# Changing a minibinder against a toxin from Aurantimonas

The target was a toxin from Aurantimonas sp. 22II-16-19i, or possibly one domain of it.

Target sequence: MKIAWSDEKDAILKQQYGFGFDRVVVALSAERLLDERAHPNRVRYPHQYQWIVEIDGYAWVVPFVRRADGVFFKTMYPSRKATKHYLESRK

Starting binder sequence: MSKEEKRLLKDIKKFLRKYKKKAKSAKIKEEILKDFEKLIKKYKKFFTESGGKNSSYSGYISYYLRLLRFLRRTFGAPMFLKIVLQ

Computed backbone of the complex, before any changes:
């Protein structure tokens, strides 16, 4: 499984948050994947899935699509709801 | 789990056992890269077509995450990212 993303989107995320998609991959390598789920808006995004990933004590939602040889990350954003659900219940 | 999922799990475990105690010389690192690419190619169709239908991850994904950790510790973060992002 290979991982890819848009370099343009990654630059925008780095400007927004101070880090980008490579931080997600590092978190995956540290076993910080909390969950995988289908995108909740199946009508608008019928083929997207989400990884919930812990970064610095907070849960991040990482929407992705599947490709022939792996996954393509669409974006990432922090989620208070996911943090409460996945991290507070685990503490 | 499916017969293919069990085989993938077995192959990841075998990969990790093969290299766990070995000194990571340049020659051993080259072997690791070749074996990783063979593993990815062998299961390419499985990863793209079947492994993503579940709403929660299965046992093989936990071993795949261990494989990612092994690669990061062996090669360091910059090289690890090059290996998995291609």
């Amino acid at each position: 499984m290979k991982i890819a993303w848009s370099d343009e989107k990654d630059a925008i995320l780095k400007q927004q948050y101070g880090f980008g998609f490579d931080r997600v991959v590092v978190a995956l390598s540290a076993e910080r994947l909390l969950d995988e789920r289908a995108h909740p808006n199946r009508v608008r995004y019928p083929h997207q899935y989400q990884w919930i990933v812990e970064i610095d004590g907070y849960a991040w939602v990482v929407p992705f699509v599947r490709r022939a040889d792996g996954v393509f990350f669409k974006t990432m954003y922090p989620s208070r709801k996911a943090t409460k659900h996945y991290l507070e219940s685990r503490k | 789990m499916s017969k293919e999922e069990k085989r993938l799990l077995k192959d990841i475990k075998k990969f990790l056992r093969k290299y766990k105690k070995k000194a990571k010389s340049a020659k051993i690192k080259e072997e690791i890269l070749k074996d990783f690419e063979k593993l990815i190619k062998k299961y390419k169709k499985f990863f793209t077509e079947s492994g993503g239908k579940n709403s929660s991850y299965s046992g093989y994904i936990s071993y795949y995450l261990r494989l990612l950790r092994f690669l990061r510790r062996t090669f360091g973060a910059p090289m690890f990212l090059k290996i998995v992002l291609q």

Nothing was measured at the bench: every structure and every effect on binding was predicted by a model.

1. Carrying L68Y in helix 3, the binder formed a weaker predicted interaction with the target than did the starting design, our incumbent. The change swapped leucine for a larger, aromatic side chain. Neither design could be placed reliably on the target, so contacts could not explain the loss.

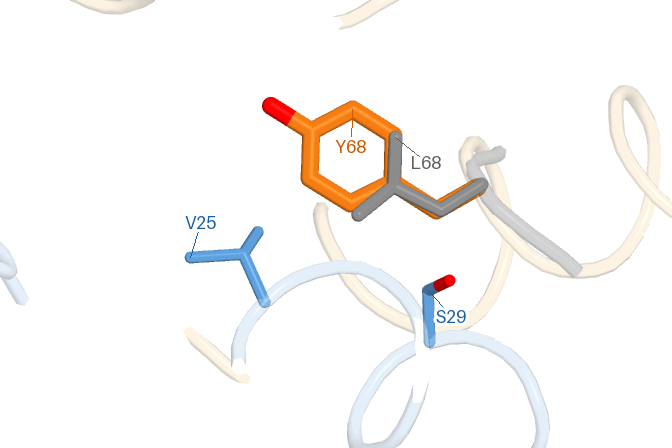
L68Y near target V25 and S29, with the old binder laid onto the new pose; the old side chain is gray, the new one orange and the target's residues blue. Only one of the repeated predictions is pictured each time, with dashes for its possible hydrogen bonds; the discussion ignores those that don't recur across predictions.

2. According to the prediction, L81G in helix 4 made the binder worse at holding the target. Again, neither design had a trustworthy position. Glycine removes a hydrophobic side chain and tends to loosen helices, and either effect might have mattered.

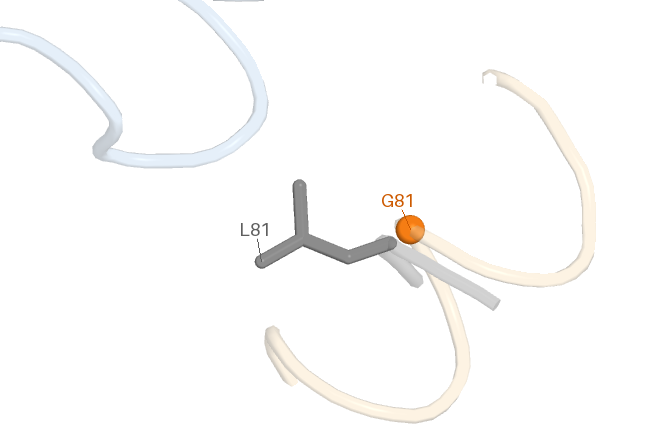
L81G, with the old binder laid onto the new pose and no target residue near enough to draw.

3. The computed effect of I83L, also in helix 4, on binding was negative. The change only moved a branch in the side chain, and with both complexes uncertain, the reason stayed unclear.

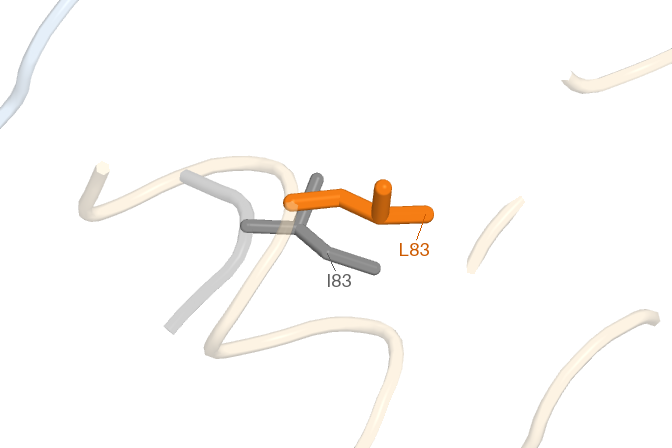
I83L, with no target residue close enough to show.

4. Here was my read on L68N, from the prediction: probably a loss in affinity. There were still no dependable contacts to inspect. Both tyrosine and asparagine had now fallen short, which hinted that binder position 68 preferred a purely nonpolar side chain.

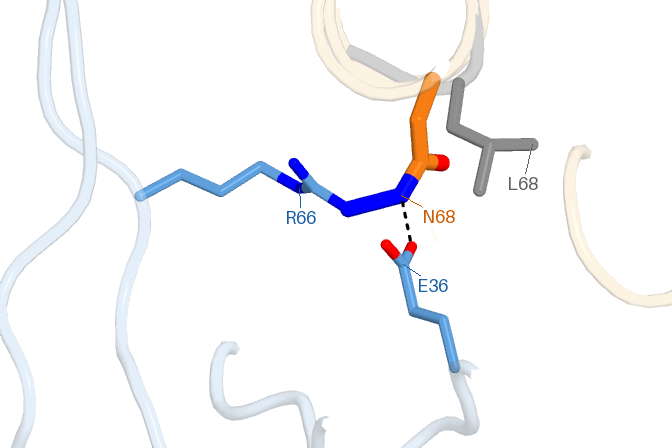
L68N near target E36 and R66, with the old binder laid onto the new pose.

5. Our model suggested that T48L in helix 2 greatly enhanced recognition of the target. With threonine, the binder had no well-defined placement; with leucine it did, and the new side chain lay against target R67. Arginine has a hydrocarbon stretch that a leucine can cover, and leucine also suits a helix better than threonine does. Either might have helped. This variant became the incumbent.

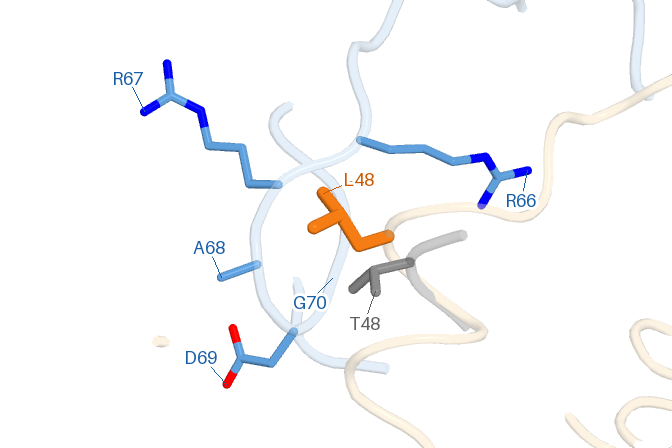
T48L with target R66, R67, A68, D69 and G70.

6. With Q86Y at its C-terminus, the binder's affinity was expected to hold about steady. Glutamine had made a backbone-to-backbone hydrogen bond with I3, in a target strand. Tyrosine kept that bond and added packing against target K2, I3 and A4, but the extra contact brought no clear benefit, and the incumbent stayed.

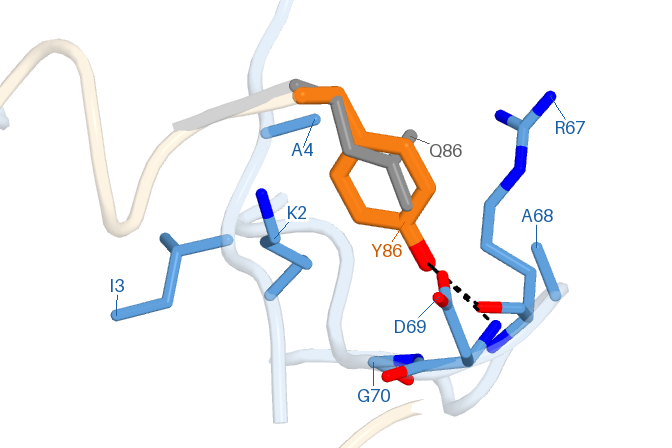
Q86Y with target K2, I3, A4 and R67 through G70.

7. Carrying Y57E, the binder formed a far weaker modelled interaction than the incumbent did. From the loop before helix 3, Y57 had rested against target L33 and hydrogen-bonded to its backbone. With glutamate, the binder could no longer be placed reliably, probably because a shorter, charged side chain could not stand in for the ring and its hydroxyl.

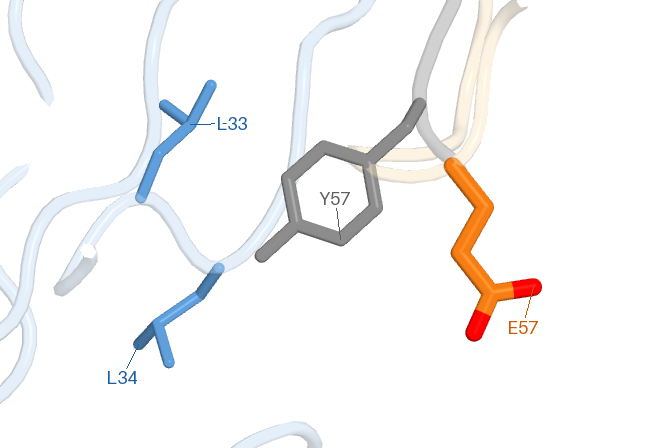
Y57E with target L33 and L34.

8. According to the prediction, S56Y in the same loop made the binder much worse at holding the target. Serine had only grazed target D35 and E36, and with tyrosine the whole arrangement became uncertain. My inference was that the loop had little room there for a ring.

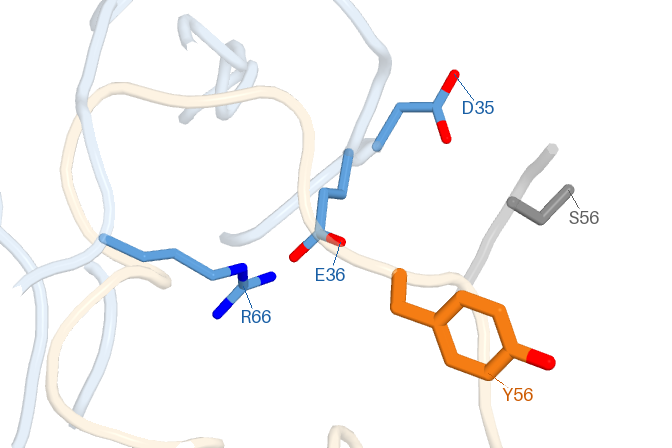
S56Y near target D35, E36 and R66, with the variant laid onto the earlier design's pose.

9. The predicted effect of I40P on binding was strongly negative. Isoleucine had reached from helix 2 to target M1, whereas the variant had no dependable binding position. Proline lacks the backbone hydrogen that a helix needs, so it probably distorted the helix as well as removing a hydrophobic contact.

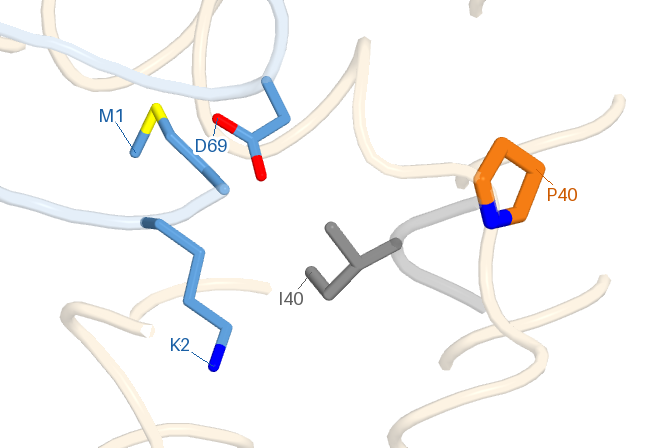
I40P near target M1, K2 and D69, with the variant laid onto the earlier design's pose.

10. My read on Y60D in helix 3 was a probable large loss in predicted affinity. Tyrosine had merely brushed target M1, yet with aspartate the model could not settle on a complex. So light a contact hardly explained the result; perhaps the ring supported the binder's own fold.

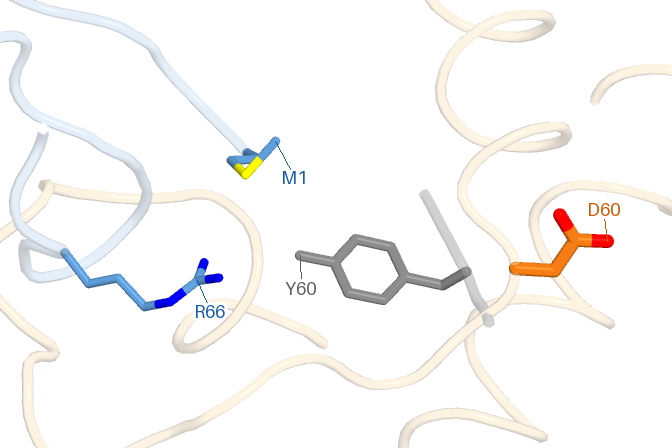
Y60D near target M1 and R66, with the variant laid onto the earlier design's pose.

11. Our model suggested that Q86E hindered recognition of the target. The backbone hydrogen bond to target I3 disappeared, and glutamate only skimmed target K2, forming no salt bridge despite their opposite charges. Binder F36 gained contact with that lysine, but apparently this did not make up for the lost bond.

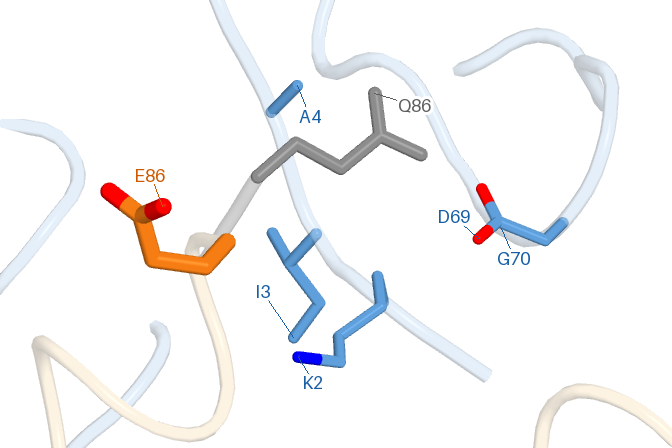
Q86E with target K2, I3, A4, D69 and G70.

12. With E37F in helix 2, the binder's affinity was expected to fall sharply. Glutamate had formed a salt bridge with target K2, which an uncharged phenylalanine cannot do. The variant's placement was unreliable, suggesting that this charge pair helped anchor the helix.

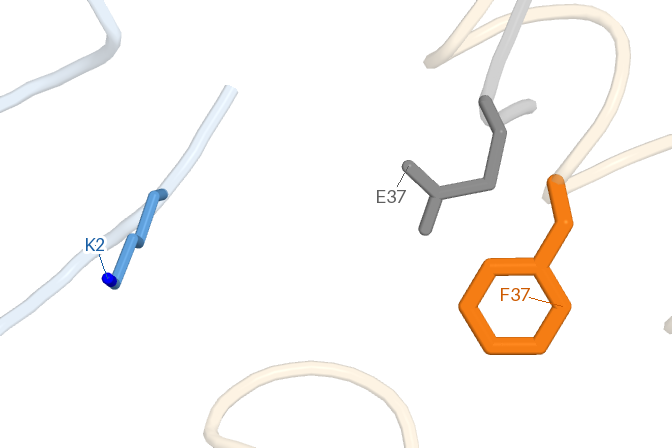
E37F with target K2.

13. Carrying Q86S, the binder formed a stronger predicted interaction than the incumbent did. Serine kept the backbone hydrogen bond to target I3 and added contact with target K2. Tyrosine had done both without a gain, so contacts alone did not explain this one; a small residue may simply have fitted more easily beside the strand. The new incumbent carried T48L and Q86S.

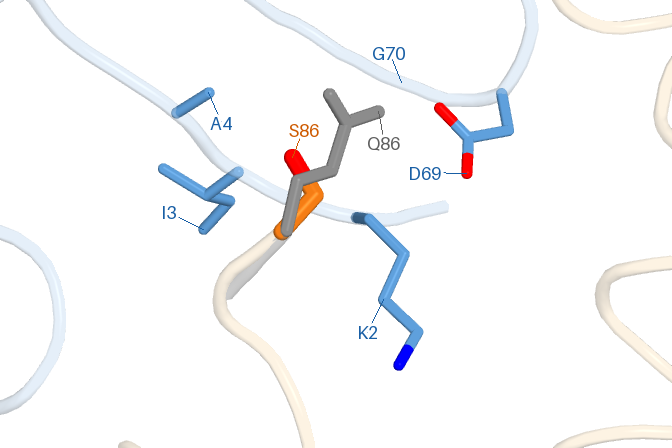
Q86S with target K2, I3, A4, D69 and G70.

14. According to the prediction, R69K in helix 3 left the binder about as good at holding the target. Arginine's salt bridge with target E31 gave way to simple packing by lysine. Elsewhere, the backbone of binder G51 gained a hydrogen bond to target Y49, while binder L81 lost contact with target D22. The positive charge remained, and these shifts may have cancelled out. The change was not kept.

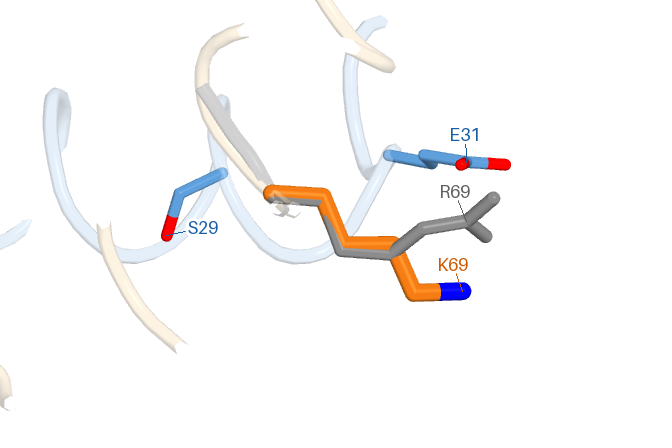
R69K with target S29 and E31.

15. The computed effect of K44I in helix 2 was strongly negative. Both side chains lay against target A68 and D69, so the local contacts explained little. Farther away, binder L68 gained contact with target L28, but binder I40 and S86 lost their packing against target K2, as did binder L81 against target D22. The branched isoleucine may have shifted the binder, and losing a positive charge near target D69 may also have hurt.

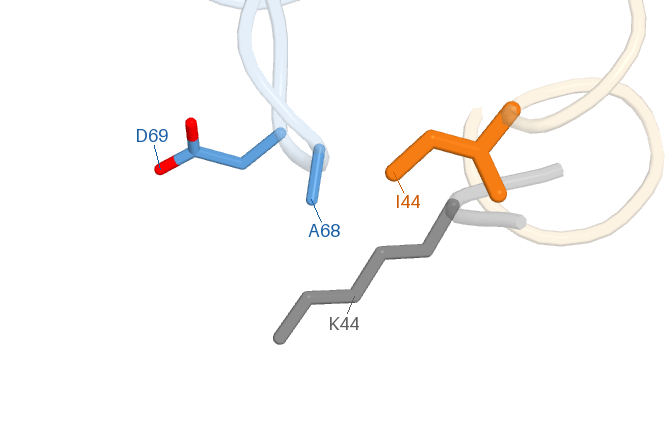
K44I with target A68 and D69.

16. Here was my read on L85R, in the binder's tail: probably a large gain in predicted affinity. Leucine had nestled against target I3 and W5. Arginine gave up the I3 contact but still lay against W5, hydrogen-bonded to its backbone and formed a salt bridge with target D7. A long side chain with a positive tip seemed well suited to an aromatic residue with an acid nearby. The change joined the incumbent.

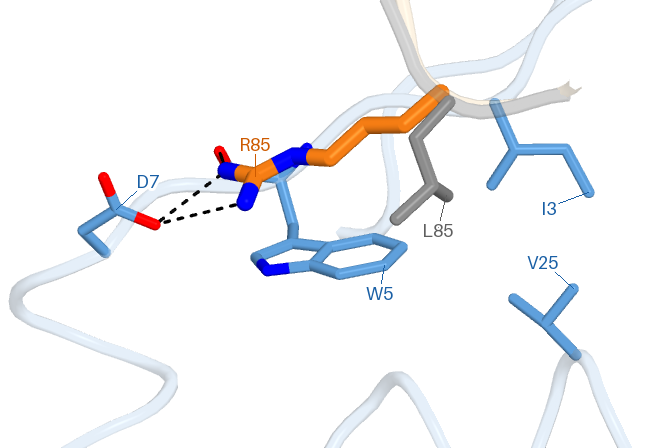
L85R with target I3, W5, D7 and V25.

17. Our model suggested that L65W in helix 3 severely hindered recognition of the target. Leucine had fitted among target L28, E31 and L33, while tryptophan left the binder without a reliable placement. The double ring was probably too bulky for that patch.

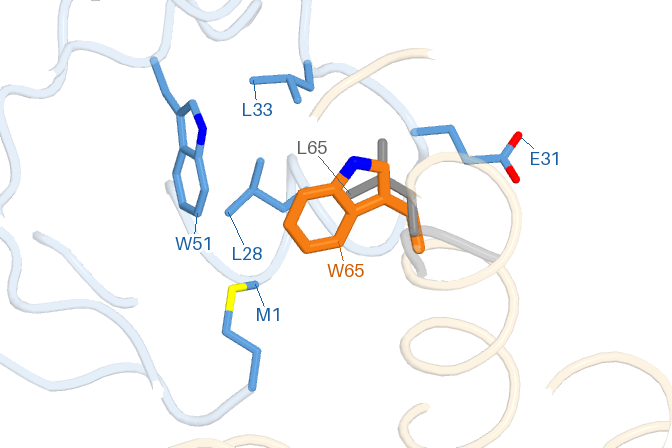
L65W with target M1, L28, E31, L33 and W51.

The best design overall carried T48L, L85R and Q86S. It was predicted to bind far better than the starting design, and its interface was modelled with confidence.

Final binder sequence: MSKEEKRLLKDIKKFLRKYKKKAKSAKIKEEILKDFEKLIKKYKKFFLESGGKNSSYSGYISYYLRLLRFLRRTFGAPMFLKIVRS

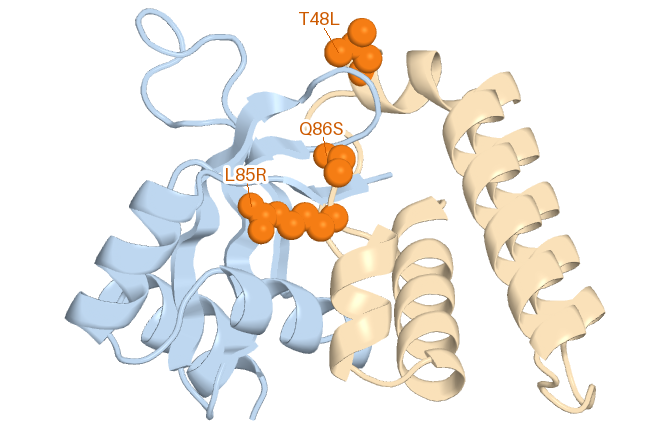
The whole final complex, with the target pale blue, the binder pale orange and the side chains that differ from the start as orange spheres.

So what did this target want from a binder? The predictions favored leucine at binder position 48 against target R67, arginine at 85 reaching target W5 and D7, and a small serine at 86 that preserved backbone pairing with target I3. They also favored keeping an acid at binder position 37 for target K2, a hydrophobic residue at 40 for target M1, and lysine at 44 beside target A68. Around target L33, they preferred the binder's Y57 and L65. Opposite target E31, arginine and lysine served about equally at position 69.

In the final model, binder L68, F80 and L81 also covered the target helix running through D22, V25, L28 and S29. Binder Y64, R72 and V84 hydrogen-bonded to target M1, S29 and I3 respectively, although those three positions were never varied.

Within the binder, the predictions argued against bulky rings at 37, 56 and 65, acids at 57, 60 and 86, isoleucine at 44, and proline at 40. With less structural evidence, they also argued against tyrosine or asparagine at 68, glycine at 81 and leucine at 83.